# Design review: a minibinder for a bacterial DUF2283 domain-containing protein

Target sequence: MATVTKPSTKTQQIIARVLDIGRQIAQLGNEDIWLSYDREADVLYVNFGNRQKATDTIALNEIGVLLRYQGKKLVGITVLEVSKRVKGEQG

Starting binder sequence: SEEAREIVEDVVRELKENRGKLSPKEHREKLKAALAAAREAFGKIPPHIRDNRLEDLEAAVENPGISQEVAERIAEILVIILRRNR

Co-folded model of the target and the binder:
């Protein structure tokens, strides 16, 4: 009988979080989603579909979010200071 | 390059030193200068995720309504990116 080596407790916690993130990402829509997190800069870059070029950008200054549009289609979101966000309860 | 980094660092300093004293047009123009310097420095590197990040940030500067706080943060991000690609 082969014994499968179980991942560490830290790795198990990471897996659980990644699964939750994946479920929420899958709910964002029906396009491919590209995420790039720059930890040093604390910026999250979100792009939808084939990373289409934006024709307009809207700055939501109060929350530090930049929305990128191609025409009326949201094609990307850039989130500043990601780790400093106040979320409702960790649910 | 070191020259690009110095340009962007100067922009960060100027934005911080002049908080509340710059018009929206003025801080956009300073941020545009920082982005131009960063773009030139990255133009010598093969296209990768780094180029995509600059494109996302460059789009933001075309919005006339970005606040000085957002402009300052974007300039700081450019410093980090340039230091990383030394």
């Amino acid at each position: 009988m082969a014994t499968v080596t179980k991942p560490s407790t830290k790795t198990q916690q990471i897996i659980a979080r990644v699964l939750d993130i994946g479920r929420q990402i899958a709910q964002l829509g029906n396009e491919d989603i590209w995420l790039s997190y720059d930890r040093e800069a604390d910026v999250l870059y979100v792009n939808f579909g084939n990373r289409q070029k934006a024709t307009d950008t809207i700055a939501l200054n109060e929350i530090g979010v930049l929305l990128r549009y191609q025409g009326k289609k949201l094609v990307g979101i850039t989130v500043l200071e990601v780790s400093k966000r106040v979320k409702g309860e960790q649910g | 390059s070191e020259e690009a980094r110095e340009i962007v660092e100067d922009v960060v300093r100027e934005l911080k030193e002049n908080r509340g004293k710059l018009s929206p047009k003025e801080h956009r123009e300073k941020l545009k200068a920082a982005l131009a310097a960063a773009r030139e420095a990255f133009g010598k590197i093969p296209p990768h995720i780094r180029d995509n990040r600059l494109e996302d940030l460059e789009a933001a500067v075309e919005n006339p309504g970005i606040s000085q706080e957002v402009a300052e943060r974007i300039a700081e991000i450019l410093v980090i990116i340039l230091r990383r690609n030394r």

Every structure described here, and every gain, loss or neutral result, is a computational estimate rather than a measurement.

## Val70 to Ala

Changing Val70 to Ala in binder helix 4 weakened predicted binding relative to the starting design, which served as the first reference. Neither version could be placed reliably on the target, so no contact explained the cost of the smaller side chain.

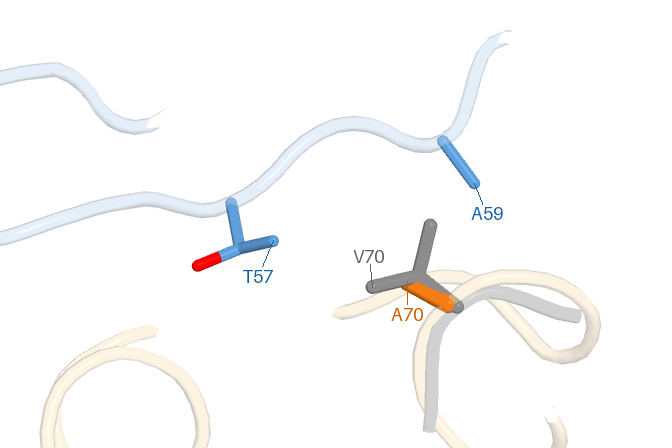
Val70 to Ala near target Thr57 and Ala59, with the old binder overlaid on the new pose, the old side chain gray, the new one orange and target residues blue. These views use one predicted model apiece and draw its polar contacts as dashes; only those that persist from model to model count as bonds in the text.

## Ala60 to Gly and Arg84 to Tyr

Predicted affinity fell with Ala60 to Gly in helix 3 and Arg84 to Tyr in the binder's terminal loop. The binding arrangement remained uncertain. Glycine can destabilize a helix, but neither substitution was tested alone, and both were dropped.

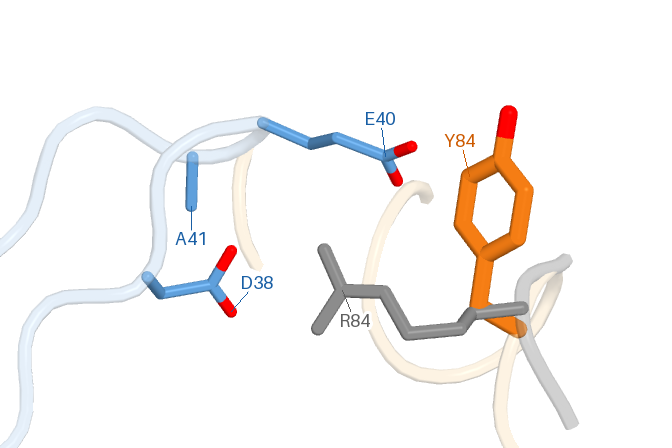
Arg84 to Tyr beside target Asp38, Glu40 and Ala41.

## Val70 to Ser

The Val70 to Ser candidate was predicted to bind worse than the reference, and it too lacked a dependable placement. Serine and alanine both remove nonpolar bulk, suggesting that valine's hydrophobic branches were useful in helix 4. Valine stayed.

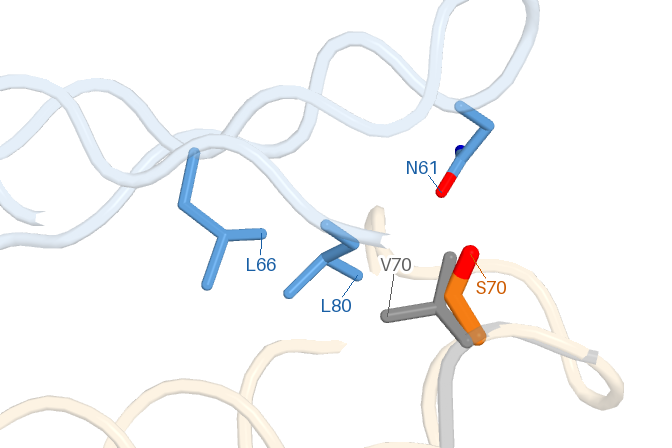
Val70 to Ser with target Asn61, Leu66 and Leu80.

## Glu55 to His, Asp56 to Phe, Asn63 to Ser and Ser67 to Lys

Combining Glu55 to His, Asp56 to Phe, Asn63 to Ser and Ser67 to Lys lowered predicted affinity. The set removed two acids from binder helix 3 and altered the following loop. With no trustworthy complex to inspect, the cause remained open, and the reference stood.

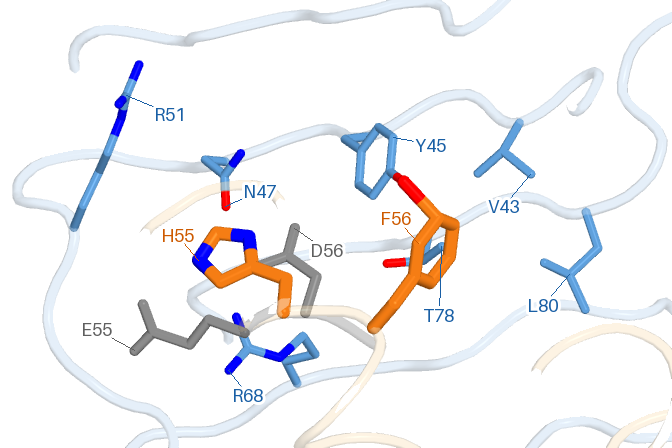
Asp56 to Phe and Glu55 to His among target residues including Tyr45, Arg68 and Thr78.

## Arg84 to His

With Arg84 to His, predicted binding was weaker. A long, positive side chain in the terminal loop became a shorter, mostly neutral ring, but the complex was too uncertain to show why that mattered. The candidate was set aside.

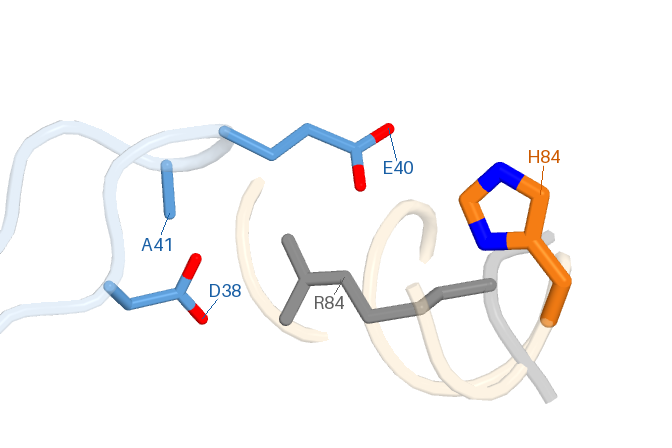
Arg84 to His near target Asp38, Glu40 and Ala41.

## Leu57 to Ser

Leu57 to Ser reduced predicted affinity and was not kept. Losing a large hydrophobic side chain from helix 3 may have loosened the binder's fold, although no reliable contacts were available to explain the result.

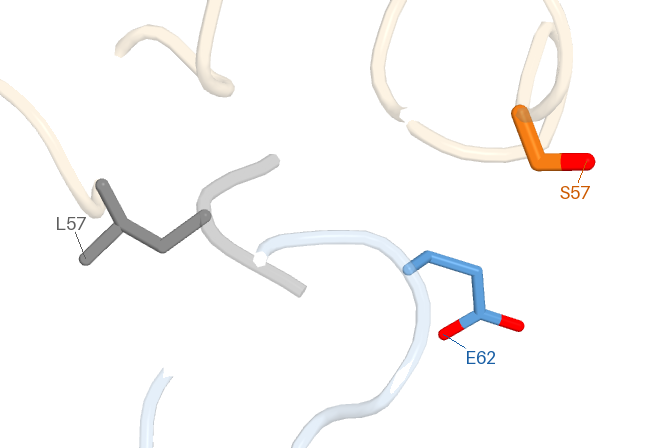
Leu57 to Ser near target Glu62, with the old binder overlaid on the new pose.

## Arg53 to Ala

Arg53 to Ala strengthened predicted binding, and this candidate became the reference. For the first time the binder took up a well-defined position, with Ala53 in helix 3 just grazing target Tyr45. Because alanine contributed so little contact, the gain probably came from removing a long, charged side chain that hindered the helix's approach.

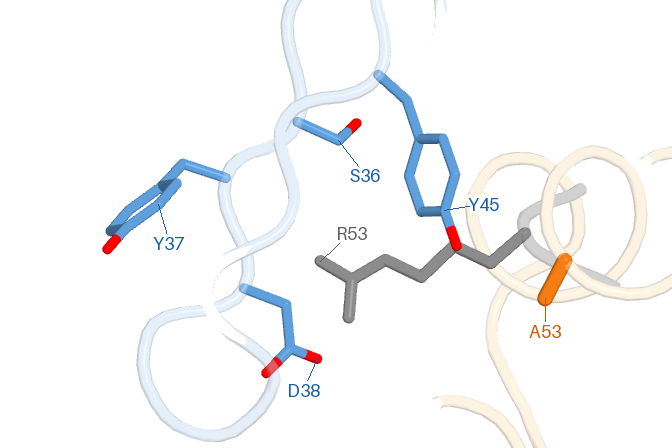
Arg53 to Ala with target Ser36, Tyr37, Asp38 and Tyr45.

## Ala59 to Arg, Gly65 to Ala, Ile66 to Gln and Ile74 to Lys

A candidate carrying Ala59 to Arg, Gly65 to Ala, Ile66 to Gln and Ile74 to Lys was predicted to bind far worse and was discarded. In the reference, binder Ala59 rested against target Thr57, and the backbone of binder Gly65 hydrogen-bonded to target Asn61. Binder Ile66 and Ile74 met target Ala59 and Leu66, respectively.

The candidate no longer had a reliable placement. Putting polar or charged groups against those nonpolar target residues was a plausible cause, though the four effects could not be separated.

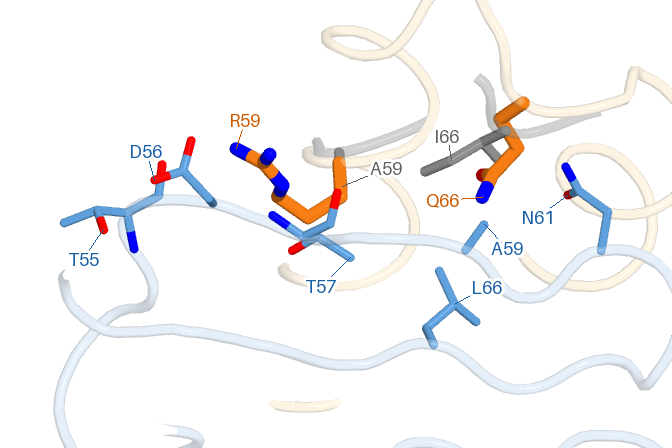
Ala59 to Arg and Ile66 to Gln, overlaid on the earlier pose, near target Thr57, Ala59, Asn61 and Leu66.

## Ala53 to Lys

Predicted affinity fell on changing Ala53 to Lys, so alanine was retained. The defined arrangement, with its light touch on target Tyr45, gave way to an uncertain one. Lysine resembles the original arginine, supporting the inference that a long, positive side chain did not suit this position.

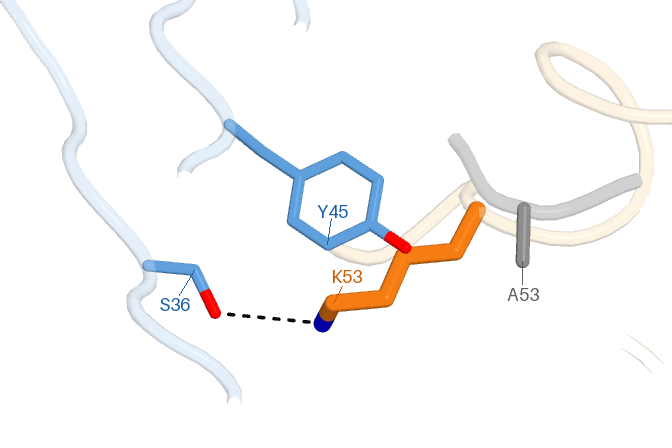
Ala53 to Lys beside target Ser36 and Tyr45.

## Glu55 to Leu and Ile77 to Val

Together, Glu55 to Leu and Ile77 to Val raised predicted affinity, and both entered the reference. In helix 3, Glu55 had lain against target Lys53 and formed a salt bridge with target Arg68. Leucine instead leaned on Arg68, whose long side chain offers some nonpolar surface.

In helix 4, the smaller Val77 preserved isoleucine's contacts with target Ala41 and Val43. Elsewhere, binder His48 lost a hydrogen bond to target Ser36. A better nonpolar fit may have outweighed the polar losses, but neither substitution could be credited alone.

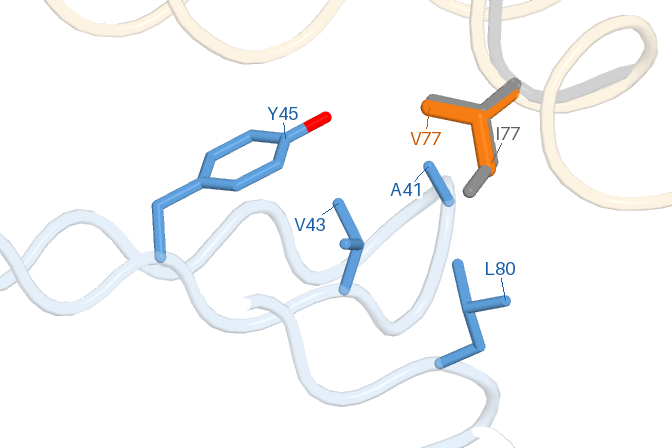
Ile77 to Val with target Ala41, Val43, Tyr45 and Leu80.

## His48 to Asn, Ile49 to Leu, Ala53 to Val and Arg84 to Asp

Predicted binding was far stronger with His48 to Asn, Ile49 to Leu, Ala53 to Val and Arg84 to Asp, and all four were carried forward. Where Ile49 had only brushed target Ser36 and Tyr45, Leu49 settled against the tyrosine. Val53, like alanine, made marginal contact with that residue. Asn48 exchanged histidine's packing against target Trp34 for faint contacts with target Ser36 and Arg51.

Arg84 had formed salt bridges with target Asp38 and Glu40, whereas Asp84 found no lasting partner. Closer packing against the aromatic Tyr45 could have contributed to the gain, but the combined result did not show that each substitution helped.

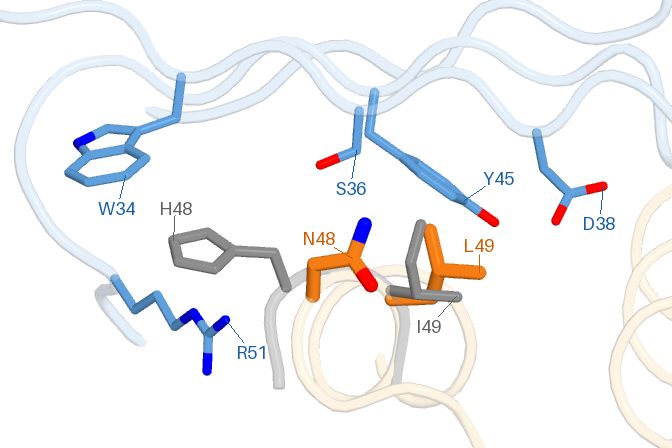
Ile49 to Leu and His48 to Asn near target Trp34, Ser36, Tyr45 and Arg51.

## Leu55 to Ile

Leu55 to Ile left predicted affinity essentially unchanged, and the reference kept leucine. Both isomers lay against target Arg68, suggesting that this contact tolerated either branching pattern in a nonpolar side chain of this size.

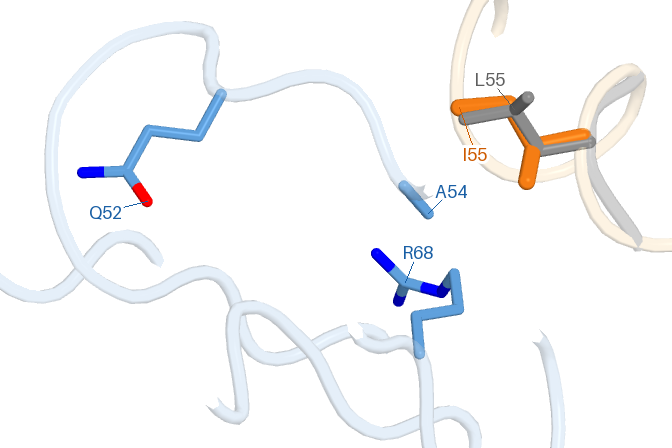
Leu55 to Ile beside target Gln52, Ala54 and Arg68.

## Asn52 to Phe and Asp56 to Leu

Pairing Asn52 to Phe with Asp56 to Leu made predicted binding far weaker, and neither was adopted. In the reference, Asn52 sat against target Tyr45 and hydrogen-bonded to target Asn47 and Arg68, with a backbone hydrogen bond also linking it to Arg68. Asp56 contacted target Leu66 and Thr78, hydrogen-bonded to that threonine and formed a salt bridge with Arg68.

The candidate could not be positioned with confidence. Its hydrophobic side chains could not reproduce this polar network, which probably explained the loss, though their individual shares were unknown.

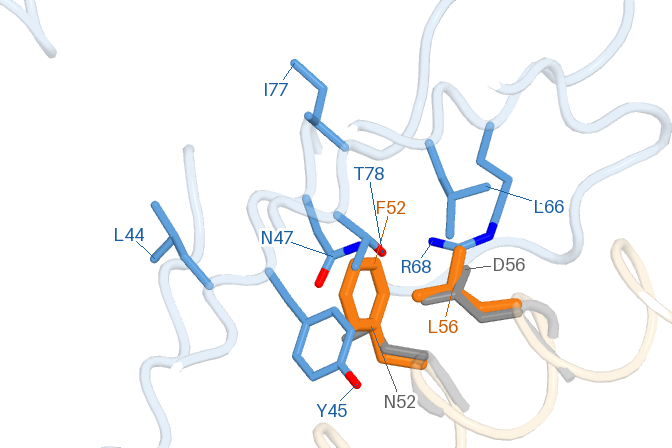
Asn52 to Phe and Asp56 to Leu, overlaid on the earlier pose, with target Tyr45, Asn47, Leu66, Arg68 and Thr78.

## Asn48 to Ser, Leu55 to Gln, Ala59 to Arg and Ser67 to His

Predicted affinity fell sharply with Asn48 to Ser, Leu55 to Gln, Ala59 to Arg and Ser67 to His, leaving the reference in place. Gln55 only skimmed target Lys53, Ala54 and Arg68, losing leucine's firmer contact with the arginine. Ser48 still brushed target Ser36 but no longer Arg51.

Binder Arg59 maintained contact with target Thr57, and His67 preserved serine's packing and hydrogen bonding with target Asn61. Looser packing at binder position 55 may have contributed, but the contacts did not fully explain so large a drop.

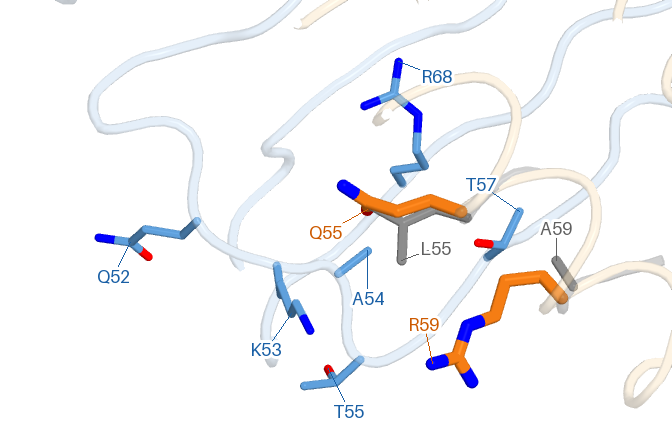
Leu55 to Gln and Ala59 to Arg near target Lys53, Ala54, Thr57 and Arg68.

## Arg73 to Leu

With Arg73 to Leu in helix 4, the binder was predicted to bind much worse, so arginine stayed. Both side chains rested against target Leu80 and Glu81, but in the candidate, binder Asp84 also came close to the like-charged target Glu40. The penalty may therefore have been electrostatic: a positive charge disappeared beside Glu81 while a repulsion appeared elsewhere.

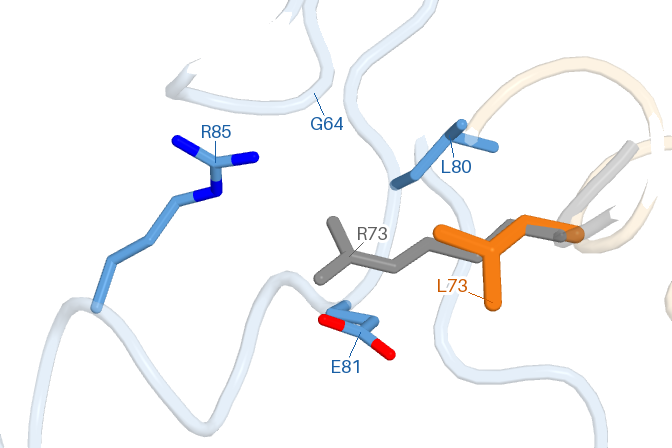
Arg73 to Leu with target Gly64, Leu80, Glu81 and Arg85.

## Asp56 to Glu and Ala59 to Pro

Asp56 to Glu combined with Ala59 to Pro gave far weaker predicted binding and was rejected. Binder Asp56 had engaged target Leu66, Arg68 and Thr78, and binder Ala59 had met target Thr57, but the candidate had no dependable arrangement. Glutamate keeps the charge while extending its reach, and proline tends to disrupt helices. Either could have disturbed the fit of helix 3.

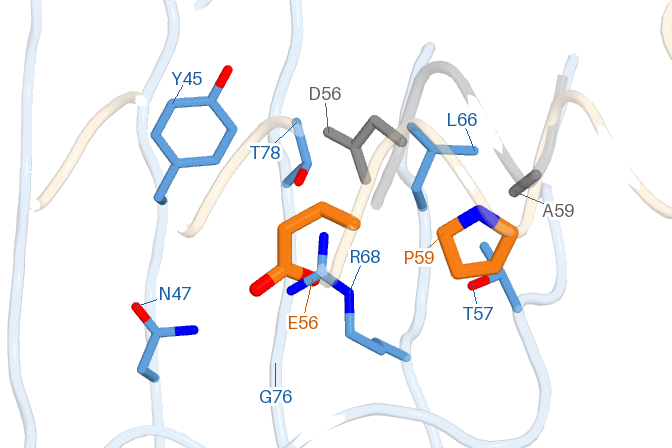
Asp56 to Glu and Ala59 to Pro, overlaid on the earlier pose, near target Thr57, Leu66, Arg68 and Thr78.

## The final design and what the predictions favor

The best design carried His48 to Asn, Ile49 to Leu, Arg53 to Val (by way of alanine), Glu55 to Leu, Ile77 to Val and Arg84 to Asp. It was predicted to bind far better than the start, with a confidently modelled interface.

Final binder sequence: SEEAREIVEDVVRELKENRGKLSPKEHREKLKAALAAAREAFGKIPPNLRDNVLLDLEAAVENPGISQEVAERIAEVLVIILRDNR

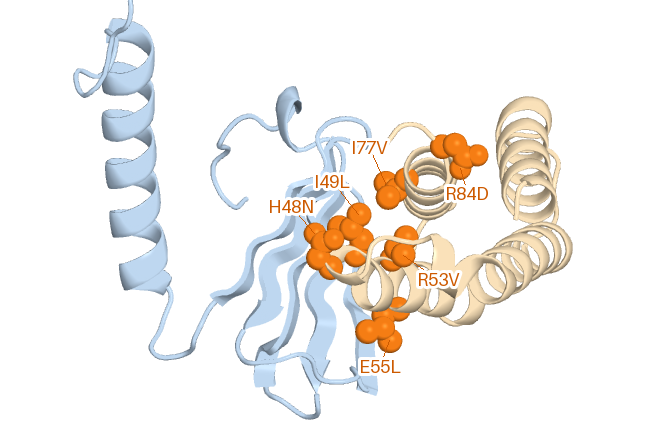
The final complex, with the target pale blue, the binder pale orange and side chains that differ from the start shown as orange spheres.

In binder helix 3, the predictions favored a polar center with nonpolar neighbors. Asn52 and Asp56 supplied short side chains for the network with target Asn47, Arg68 and Thr78. Around them, Leu49 met target Tyr45, leucine or isoleucine at position 55 met target Arg68, and Ala59 met target Thr57. Binder position 53 suited a compact residue such as alanine or valine.

In the binder's connecting loop, Asn63 hydrogen-bonded to the backbone of target Thr57, Gly65 and Ser67 bonded to target Asn61, and Ile66 covered target Ala59 and Leu66. Helix 4 presented hydrophobic Val70, Ile74, Val77 and Ile80 to a target surface spanning Asn61, Leu66, Val43, Ala41 and Glu40, while Arg73 placed a positive charge beside target Glu81.

Single substitutions argued against long, positive side chains at binder position 53 and against leucine at 73. They also disfavored Ala or Ser at 70, Ser at 57 and His at 84, though without reliable structures. Combined substitutions suggested, less specifically, avoiding hydrophobic replacements at 52 and 56, polar or charged residues at 66 and 74, and proline within helix 3.